The target is an HMA domain-containing protein from Bacillales.

Target sequence: MSQIEIQAKFEGEGAAQEALHKLQALRAVEVNGLFDSGLLTATVDESVAERALHLIQQIGGDVNTTVT

Starting antibody Fv, with each chain numbered sequentially: VH: QITLKESGPTLVKPTQTLTLTCTVSGFSPTLHTDHWIRQPPGKALEWLGVIYESGSTDYNAAFMSRLTITKDNSKNQVVLTMNNMDPVDTATYYCARRDLLNREPYYWGQGTLVTVSS VL: DIQMTQSPSSLSASVGDRVTITCKASQDILDDLAWYQQKPGKAPKLLIYDATKRRTGVPDRFSGSGYGTDFTFTISSLQPEDIATYFCQQLFEYPRTFGQGTKLEIK

The two are predicted to dock like this:
Amino acid sequence: MSQIEIQAKFEGEGAAQEALHKLQALRAVEVNGLFDSGLLTATVDESVAERALHLIQQIGGDVNTTVT
Amino acid sequence: QITLKESGPTLVKPTQTLTLTCTVSGFSPTLHTDHWIRQPPGKALEWLGVIYESGSTDYNAAFMSRLTITKDNSKNQVVLTMNNMDPVDTATYYCARRDLLNREPYYWGQGTLVTVSS
Amino acid sequence: DIQMTQSPSSLSASVGDRVTITCKASQDILDDLAWYQQKPGKAPKLLIYDATKRRTGVPDRFSGSGYGTDFTFTISSLQPEDIATYFCQQLFEYPRTFGQGTKLEIK
């Protein structure tokens, strides 16, 4: 199963932290958070990507993605 | 605008293998999944499986023993292969594409009716 | 697998009537529910996504509500062109599953 790297930018650190916590709750993903500028990076399996992107966009994240 | 079209045989005999091709044309999203879904006459839709951009797949357990989905990115085609067809497999078969950055579910093909009979 | 139980299975109503169709999911699916219209011989047409959001170009008379397990689809004032089968789909997990449909007829 290929993994997708999601990069998302939020309006601030608080929203990025909310997104991180919700992505970690999925438990089927590995999440690498970078909060200083409202930036979140997460690595997810392709099978979880749709759920992960839904969560991020609902919180207001601006998304960029690549397949690894 | 994106368009999906299913092509292949419309009549298949029991035990034969069905091969359907979904050709995708027009503007295509950069991150997507492709799905095969069928509808037996007068019945609910049944999801068959998904193929990811990488070529990895997930299948409905009810069909996984005889189902294969492949893709050819150079031709923008997604292929369904279903072995050992039976009259109960008579259905309209749809391909559909999900843009993962868009919350709207699917772009659907028009569907193709496949009849399985002697 | 998540079961989608749709009711009623058929419905007869007059032009101008308010029509309500329900779907119940066998487990919590958040807002990951879509409503479709399907006319004979045609592919499903998306009306509502994320339980409540109307697709661009869909008339205002179509609406959806609900969250979790109980979802409602409403046509506020039935029009003659609304004769179709309507069904829900959960997009929470694979396998994707669908309601069995509600056949809507005009009296």
């Amino acid at each position: 199963m290929s993994q997708i790297e999601i990069q998302a930018k939020f309006e601030g650190e608080g929203a990025a932290q909310e997104a991180l916590h919700k992505l970690q709750a999925l438990r089927a993903v590995e999440v690498n958070g970078l909060f200083d500028s409202g930036l979140l990076t997460a690595t997810v399996d392709e099978s979880v990507a749709e759920r992960a992107l839904h969560l991020i966009q609902q919180i207001g994240g601006d998304v960029n993605t690549t397949v690894t | 605008q994106i368009t999906l079209k299913e092509s292949g045989p419309t009549l298949v005999k029991p035990t034969q293998t069905l091969t359907l091709t979904c050709t995708v044309s027009g503007f295509s999203p950069t991150l997507h999944t492709d799905h095969w879904i069928r509808q037996p006459p007068g019945k609910a839709l049944e999801w068959l499986g998904v193929i990811y951009e990488s070529g990895s797949t997930d299948y409905n357990a009810a069909f996984m023993s005889r189902l294969t989905i492949t893709k050819d990115n150079s031709k923008n085609q997604v292929v369904l292969t279903m072995n050992n067809m039976d009259p109960v497999d008579t259905a309209t078969y749809y391909c559909a594409r999900r843009d993962l950055l868009n919350r709207e579910p699917y772009y659907w093909g028009q569907g193709t009716l496949v009849t399985v009979s002697s | 697998d998540i079961q989608m139980t749709q009711s009623p299975s058929s419905l007869s109503a007059s032009v101008g009537d308010r029509v309500t169709i329900t779907c119940k999911a066998s487990q919590d699916i958040l807002d990951d529910l879509a409503w479709y219209q399907q006319k004979p011989g045609k592919a499903p047409k998306l009306l509502i996504y994320d339980a409540t959001k109307r697709r661009t170009g869909v008339p205002d008379r179509f609406s959806g509500s609900g969250y979790g397990t109980d979802f409602t689809f409403t046509i506020s004032s039935l029009q003659p062109e609304d004769i179709a089968t309507y069904f829900c789909q959960q997009l929470f997990e694979y396998p994707r599953t669908f309601g069995q449909g509600t056949k809507l007829e005009i009296k």

All structures and outcomes here are computed predictions, and none has been tested experimentally.

## Candidate 1: heavy 53 and light 91

Heavy E53K with light L91V is level with the starting design by the score. Heavy residue 53 only grazes target Glu46 as either Glu or Lys, so reversing its charge creates no salt bridge. Light Leu91 brushes target Glu50 and Arg51, and the shorter Val only Glu50. Light Asp32 also loses its salt bridge to target Arg51. The starting design remains the incumbent, the best so far.

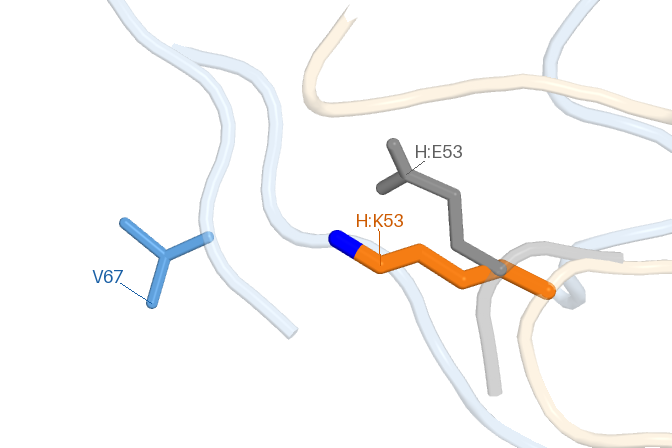
Heavy E53K is shown near target Val67, with the old side chain gray, the new one orange and the target blue. Dashes in these pictures mark polar contacts in a single prediction; the discussion ignores those that don't recur across predictions.

## Candidate 2: heavy 52 and 53

Heavy Y52T with heavy E53K is inferior by the score. In the incumbent, heavy Tyr52 rests against target Glu46 and Ser47, whereas this candidate cannot be placed reliably on the target. Losing the ring is a plausible cause, though the pair does not isolate it.

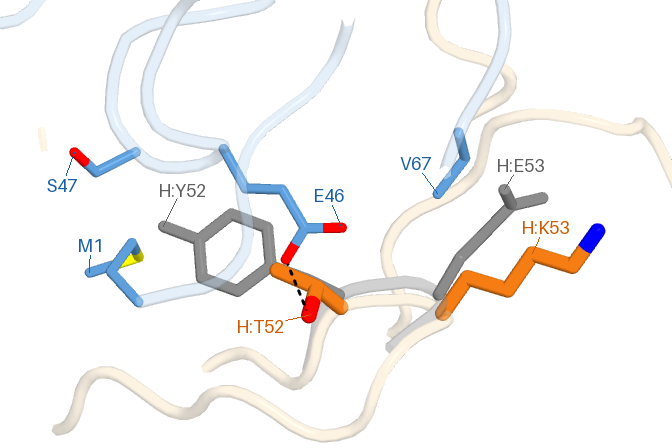
Heavy Y52T and E53K are shown with target Met1, Glu46, Ser47 and Val67.

## Candidate 3: light 32

Light D32Y leaves the score about unchanged. Light Asp32 forms a salt bridge with target Arg51 and a hydrogen bond with target His54. Tyr lies against both residues and hydrogen-bonds to the Arg51 backbone, so new packing may offset the lost charge pair. The incumbent stays.

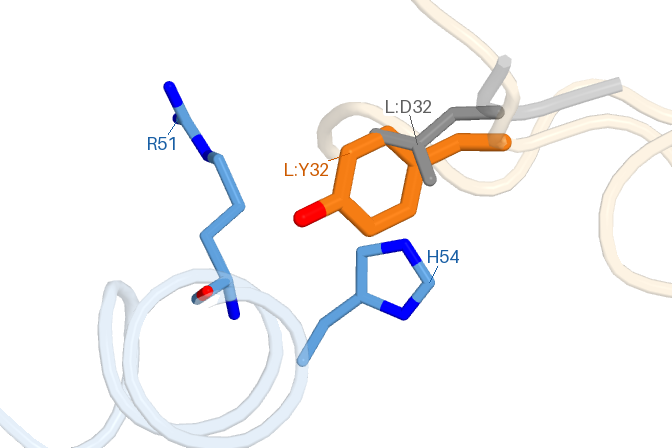
Light D32Y is shown with target Arg51 and His54.

## Candidate 4: heavy 52

Heavy Y52N alone is far inferior by the score. Where heavy Tyr52 covers target Glu46 and Ser47, the Asn variant finds no dependable binding position. A small polar amide probably cannot replace the broad surface that an aromatic ring offers this helix.

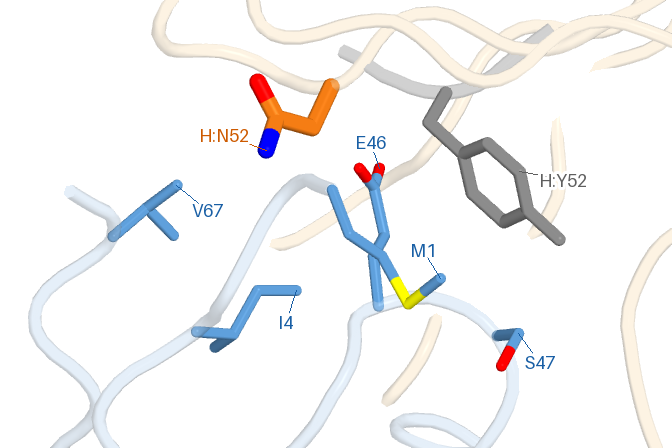
Heavy Y52N is shown with target Met1, Ile4, Glu46, Ser47 and Val67.

## Candidate 5: heavy 32 and light 92

Heavy H32Y with light F92Y is superior by the score, and both mutations enter the incumbent. Heavy residue 32 has no stable target contact before or after. Light Tyr92, like Phe, leans on target Arg51 and hydrogen-bonds to it through its own backbone. These contacts do not explain the gain, and neither mutation can be credited alone.

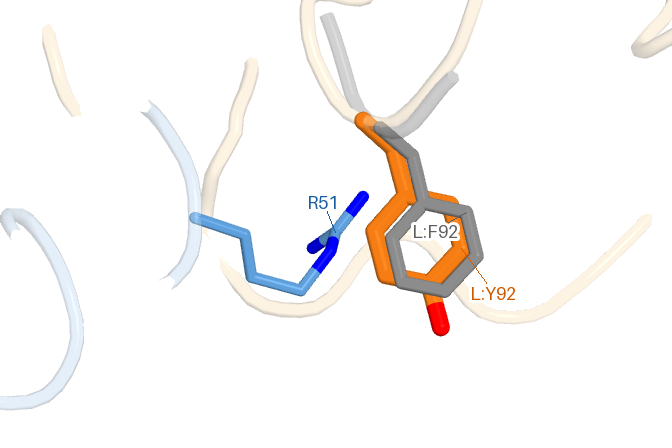
Light F92Y is shown with target Arg51.

## Candidate 6: light 53

Light K53N scores about the same as the incumbent and is not kept. Neither Lys nor Asn at this CDR-L2 position engages the target consistently, which may be why removing the charge matters little.

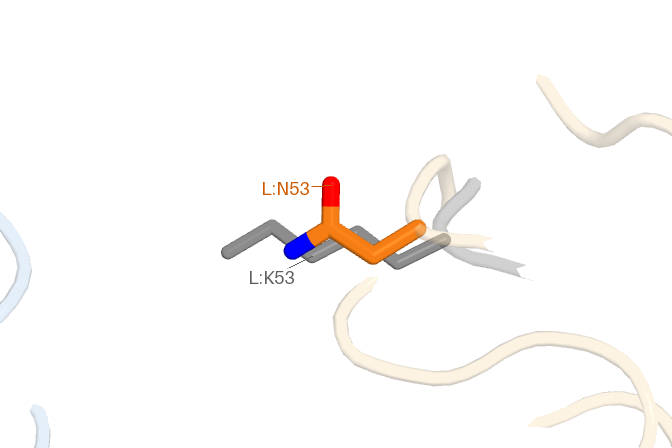
Light K53N is shown with no target residue near enough to draw.

## Candidate 7: heavy 98 and light 92

Combining heavy R98A with the reversion light Y92F gives an inferior score. Heavy Arg98 forms a salt bridge with target Glu50, while Ala makes no lasting contact. Light residue 92 keeps its contacts with target Arg51. The lost charge pair is the likelier cause, although the reversion may contribute.

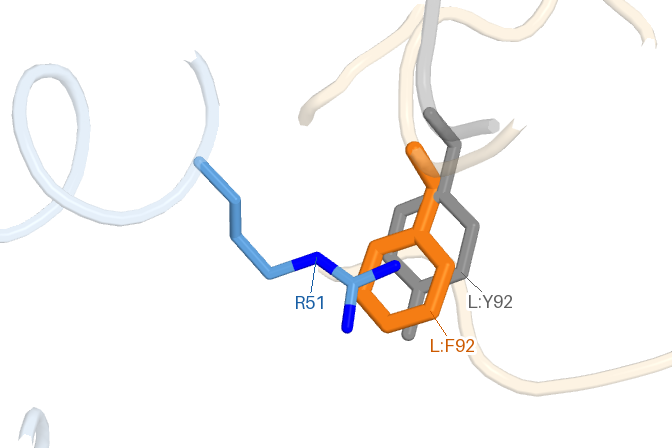
Light Y92F is shown with target Arg51.

## Candidate 8: heavy 54 and light 31

Heavy S54H with light D31L is far inferior by the score. In the incumbent, heavy Ser54 hydrogen-bonds to target Glu46 through both backbone and side chain, and light Asp31 hydrogen-bonds to target His54 and Gln58. The candidate has no trustworthy placement. Leu cannot make Asp's side-chain bonds and His may be too bulky, so either could be responsible.

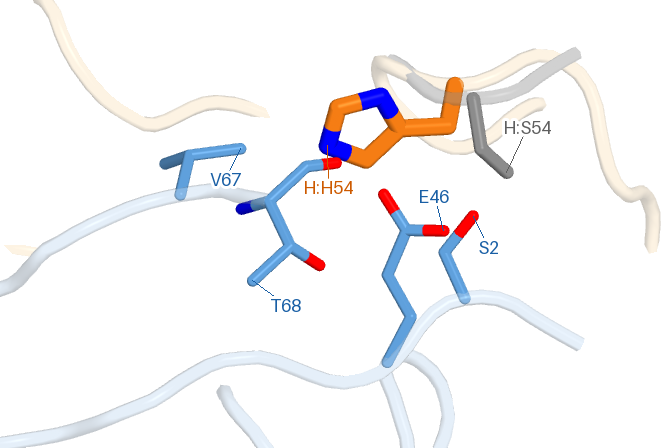
Heavy S54H is shown with target Ser2, Glu46, Val67 and Thr68.

## Candidate 9: heavy 54 and 58

Heavy S54N with heavy D58R roughly ties the incumbent by the score. The antibody, however, sits differently. Heavy residue 54 trades its hydrogen bonds to target Glu46 for glancing contact with target Glu11 and Gly12. Heavy Asp58 skims target Ser47, whereas Arg hydrogen-bonds to the backbone of target Gln58. Similar scores can thus conceal different interfaces. Neither mutation is kept.

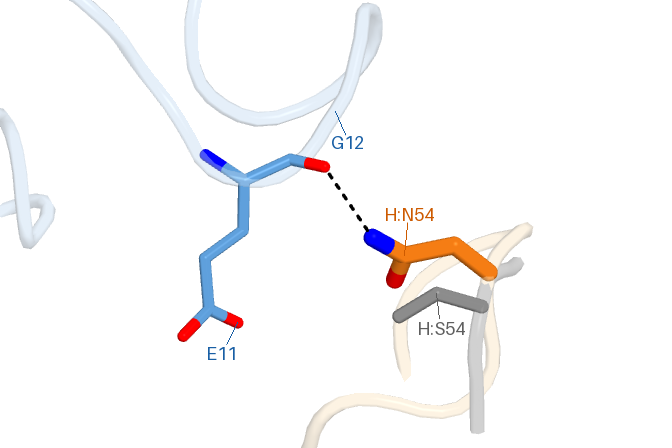
Heavy S54N is shown with target Glu11 and Gly12, the old binder overlaid on the new pose.

## Candidate 10: light 30

Light L30E proves superior by the score and is carried forward. Light Leu30 has no persistent target contact, and Glu just reaches target Gln58. Elsewhere, heavy Ser56 gains a hydrogen bond to target Glu46 as heavy Ser54 loses its backbone bond to that residue. An acid may suit the polar surroundings near target Arg51, but so faint a contact leaves the reason uncertain.

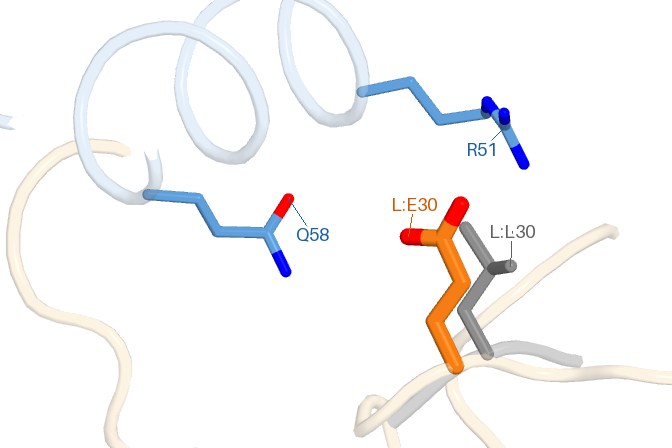
Light L30E is shown with target Arg51 and Gln58.

## Candidate 11: heavy 105

With heavy P105E, the candidate is superior by the score and becomes the incumbent. Neither Pro nor Glu holds a contact with the target, but heavy Arg103 gains a salt bridge to target Glu50. Heavy Ser54 adds a hydrogen bond to target Ser2 and recovers its backbone bond to target Glu46, while heavy Ser56 loses its bond there. The effect appears indirect: replacing a rigid proline may let CDR-H3 settle differently.

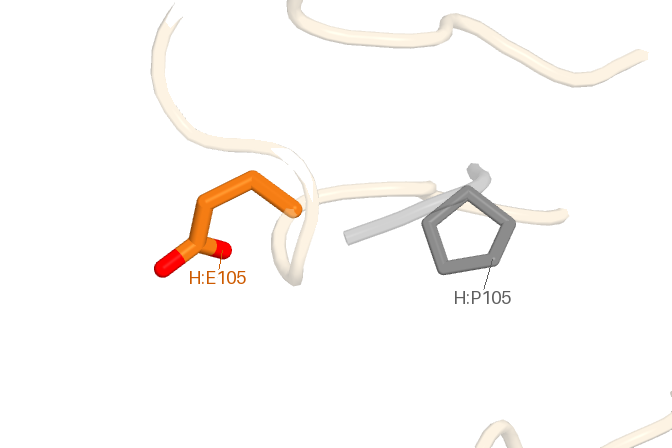
Heavy P105E is shown with the old binder overlaid on the new pose and no target residue near enough to draw.

## Candidate 12: heavy 101

Heavy L101Y makes little difference to the score and is set aside. Heavy Leu101 nestles against target Leu53 and Val63, while Tyr lies against target Gln57 and Val63. Both hydrogen-bond to Gln57 through their backbone, which may help explain the tolerance. Heavy Ser54 loses its bond to target Ser2.

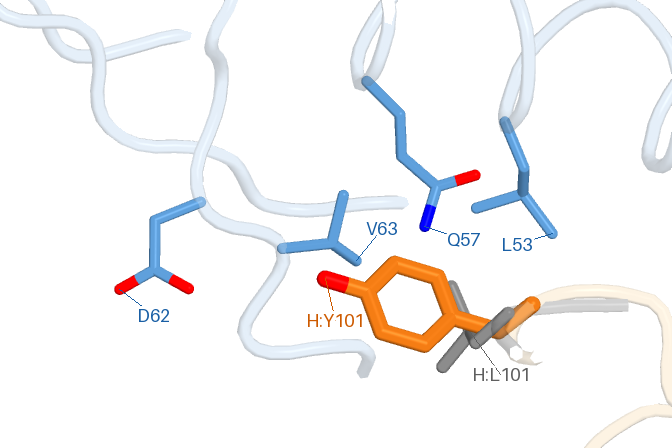
Heavy L101Y is shown with target Leu53, Gln57, Asp62 and Val63.

## Candidate 13: heavy 52

Heavy Y52K is inferior to the incumbent by the score. Lys preserves Tyr's packing against target Glu46 but not Ser47, and forms no salt bridge despite its charge. Heavy Ser56 gains a hydrogen bond to target Glu46, and light Asp31 packs against target His54. These additions apparently cannot make up for the ring.

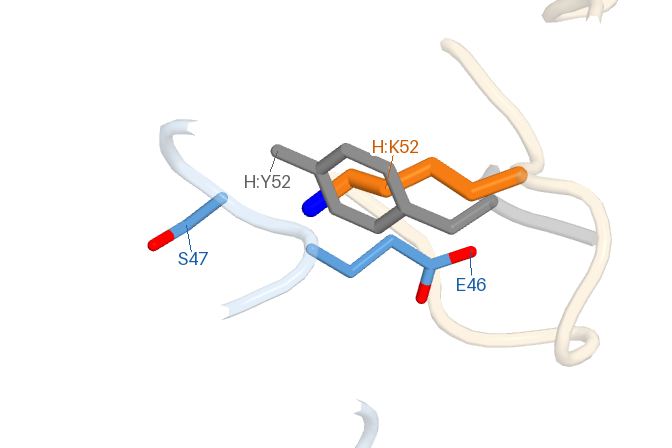
Heavy Y52K is shown with target Glu46 and Ser47.

## Candidate 14: light 32

Light D32E is on a par with the incumbent by the score. By now, light Asp32 only brushes target His54, so there seems little to lose. The longer Glu brings its negative charge near target Glu50, a potentially repulsive arrangement with no clear cost here. Asp stays.

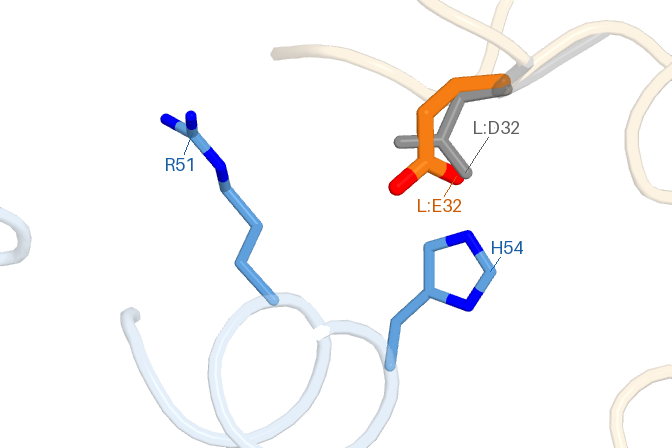
Light D32E is shown with target Arg51 and His54.

## Candidate 15: light 31 and 50

Light D31L with light D50S yields a far inferior score. Light Asp31's hydrogen bonds to target His54 and Gln58 give way to a faint contact between Leu and Gln58. Light residue 50 merely grazes target His54 either way. The lost bonds are the likelier cause, consistent with candidate 8, though D31L is never tested alone.

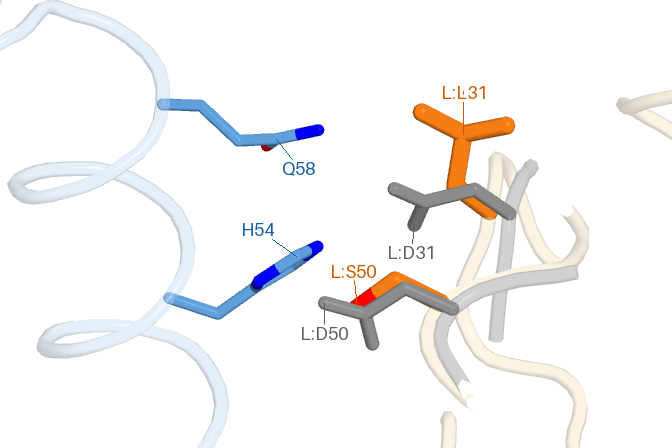
Light D31L and D50S are shown with target His54 and Gln58.

## What the predictions favor

The best design is candidate 11, carrying heavy H32Y and P105E with light L30E and F92Y. It is far superior to the start by the score, and its interface is predicted with moderate confidence.

Final sequence: VH: QITLKESGPTLVKPTQTLTLTCTVSGFSPTLYTDHWIRQPPGKALEWLGVIYESGSTDYNAAFMSRLTITKDNSKNQVVLTMNNMDPVDTATYYCARRDLLNREEYYWGQGTLVTVSS VL: DIQMTQSPSSLSASVGDRVTITCKASQDIEDDLAWYQQKPGKAPKLLIYDATKRRTGVPDRFSGSGYGTDFTFTISSLQPEDIATYFCQQLYEYPRTFGQGTKLEIK

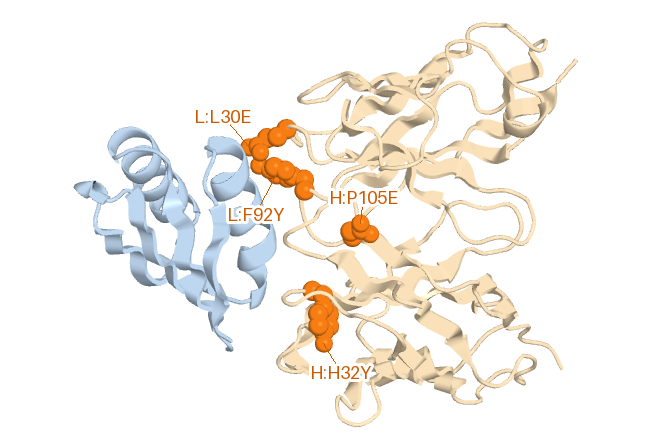
The final complex is shown with the target pale blue, the binder pale orange and side chains changed from the start as orange spheres.

The predictions favor positive charge around target Glu50, supplied by heavy Arg98, heavy Arg103 and light Arg96. They favor an aromatic ring at heavy 52 against target Glu46 and Ser47, a small hydrogen-bonding Ser at heavy 54 for target Ser2 and Glu46, and a polar acceptor such as Asp at light 31 for target His54 and Gln58.

Packing completes the interface. Heavy Leu31 meets target Ile4, heavy Leu100 meets target Glu50 and Leu53, heavy Leu101 meets target Leu53 and Val63, and light Tyr92 meets target Arg51. Heavy 101 also tolerates Tyr, and light 32 tolerates Tyr or Glu.

The modelled gains come from mutations around this core that preserve its chemistry. The predictions argue against replacing the heavy Tyr52 ring with a small polar or charged side chain and, on the evidence of paired mutations only, against shortening heavy Arg98, placing His at heavy 54 or making light 31 hydrophobic.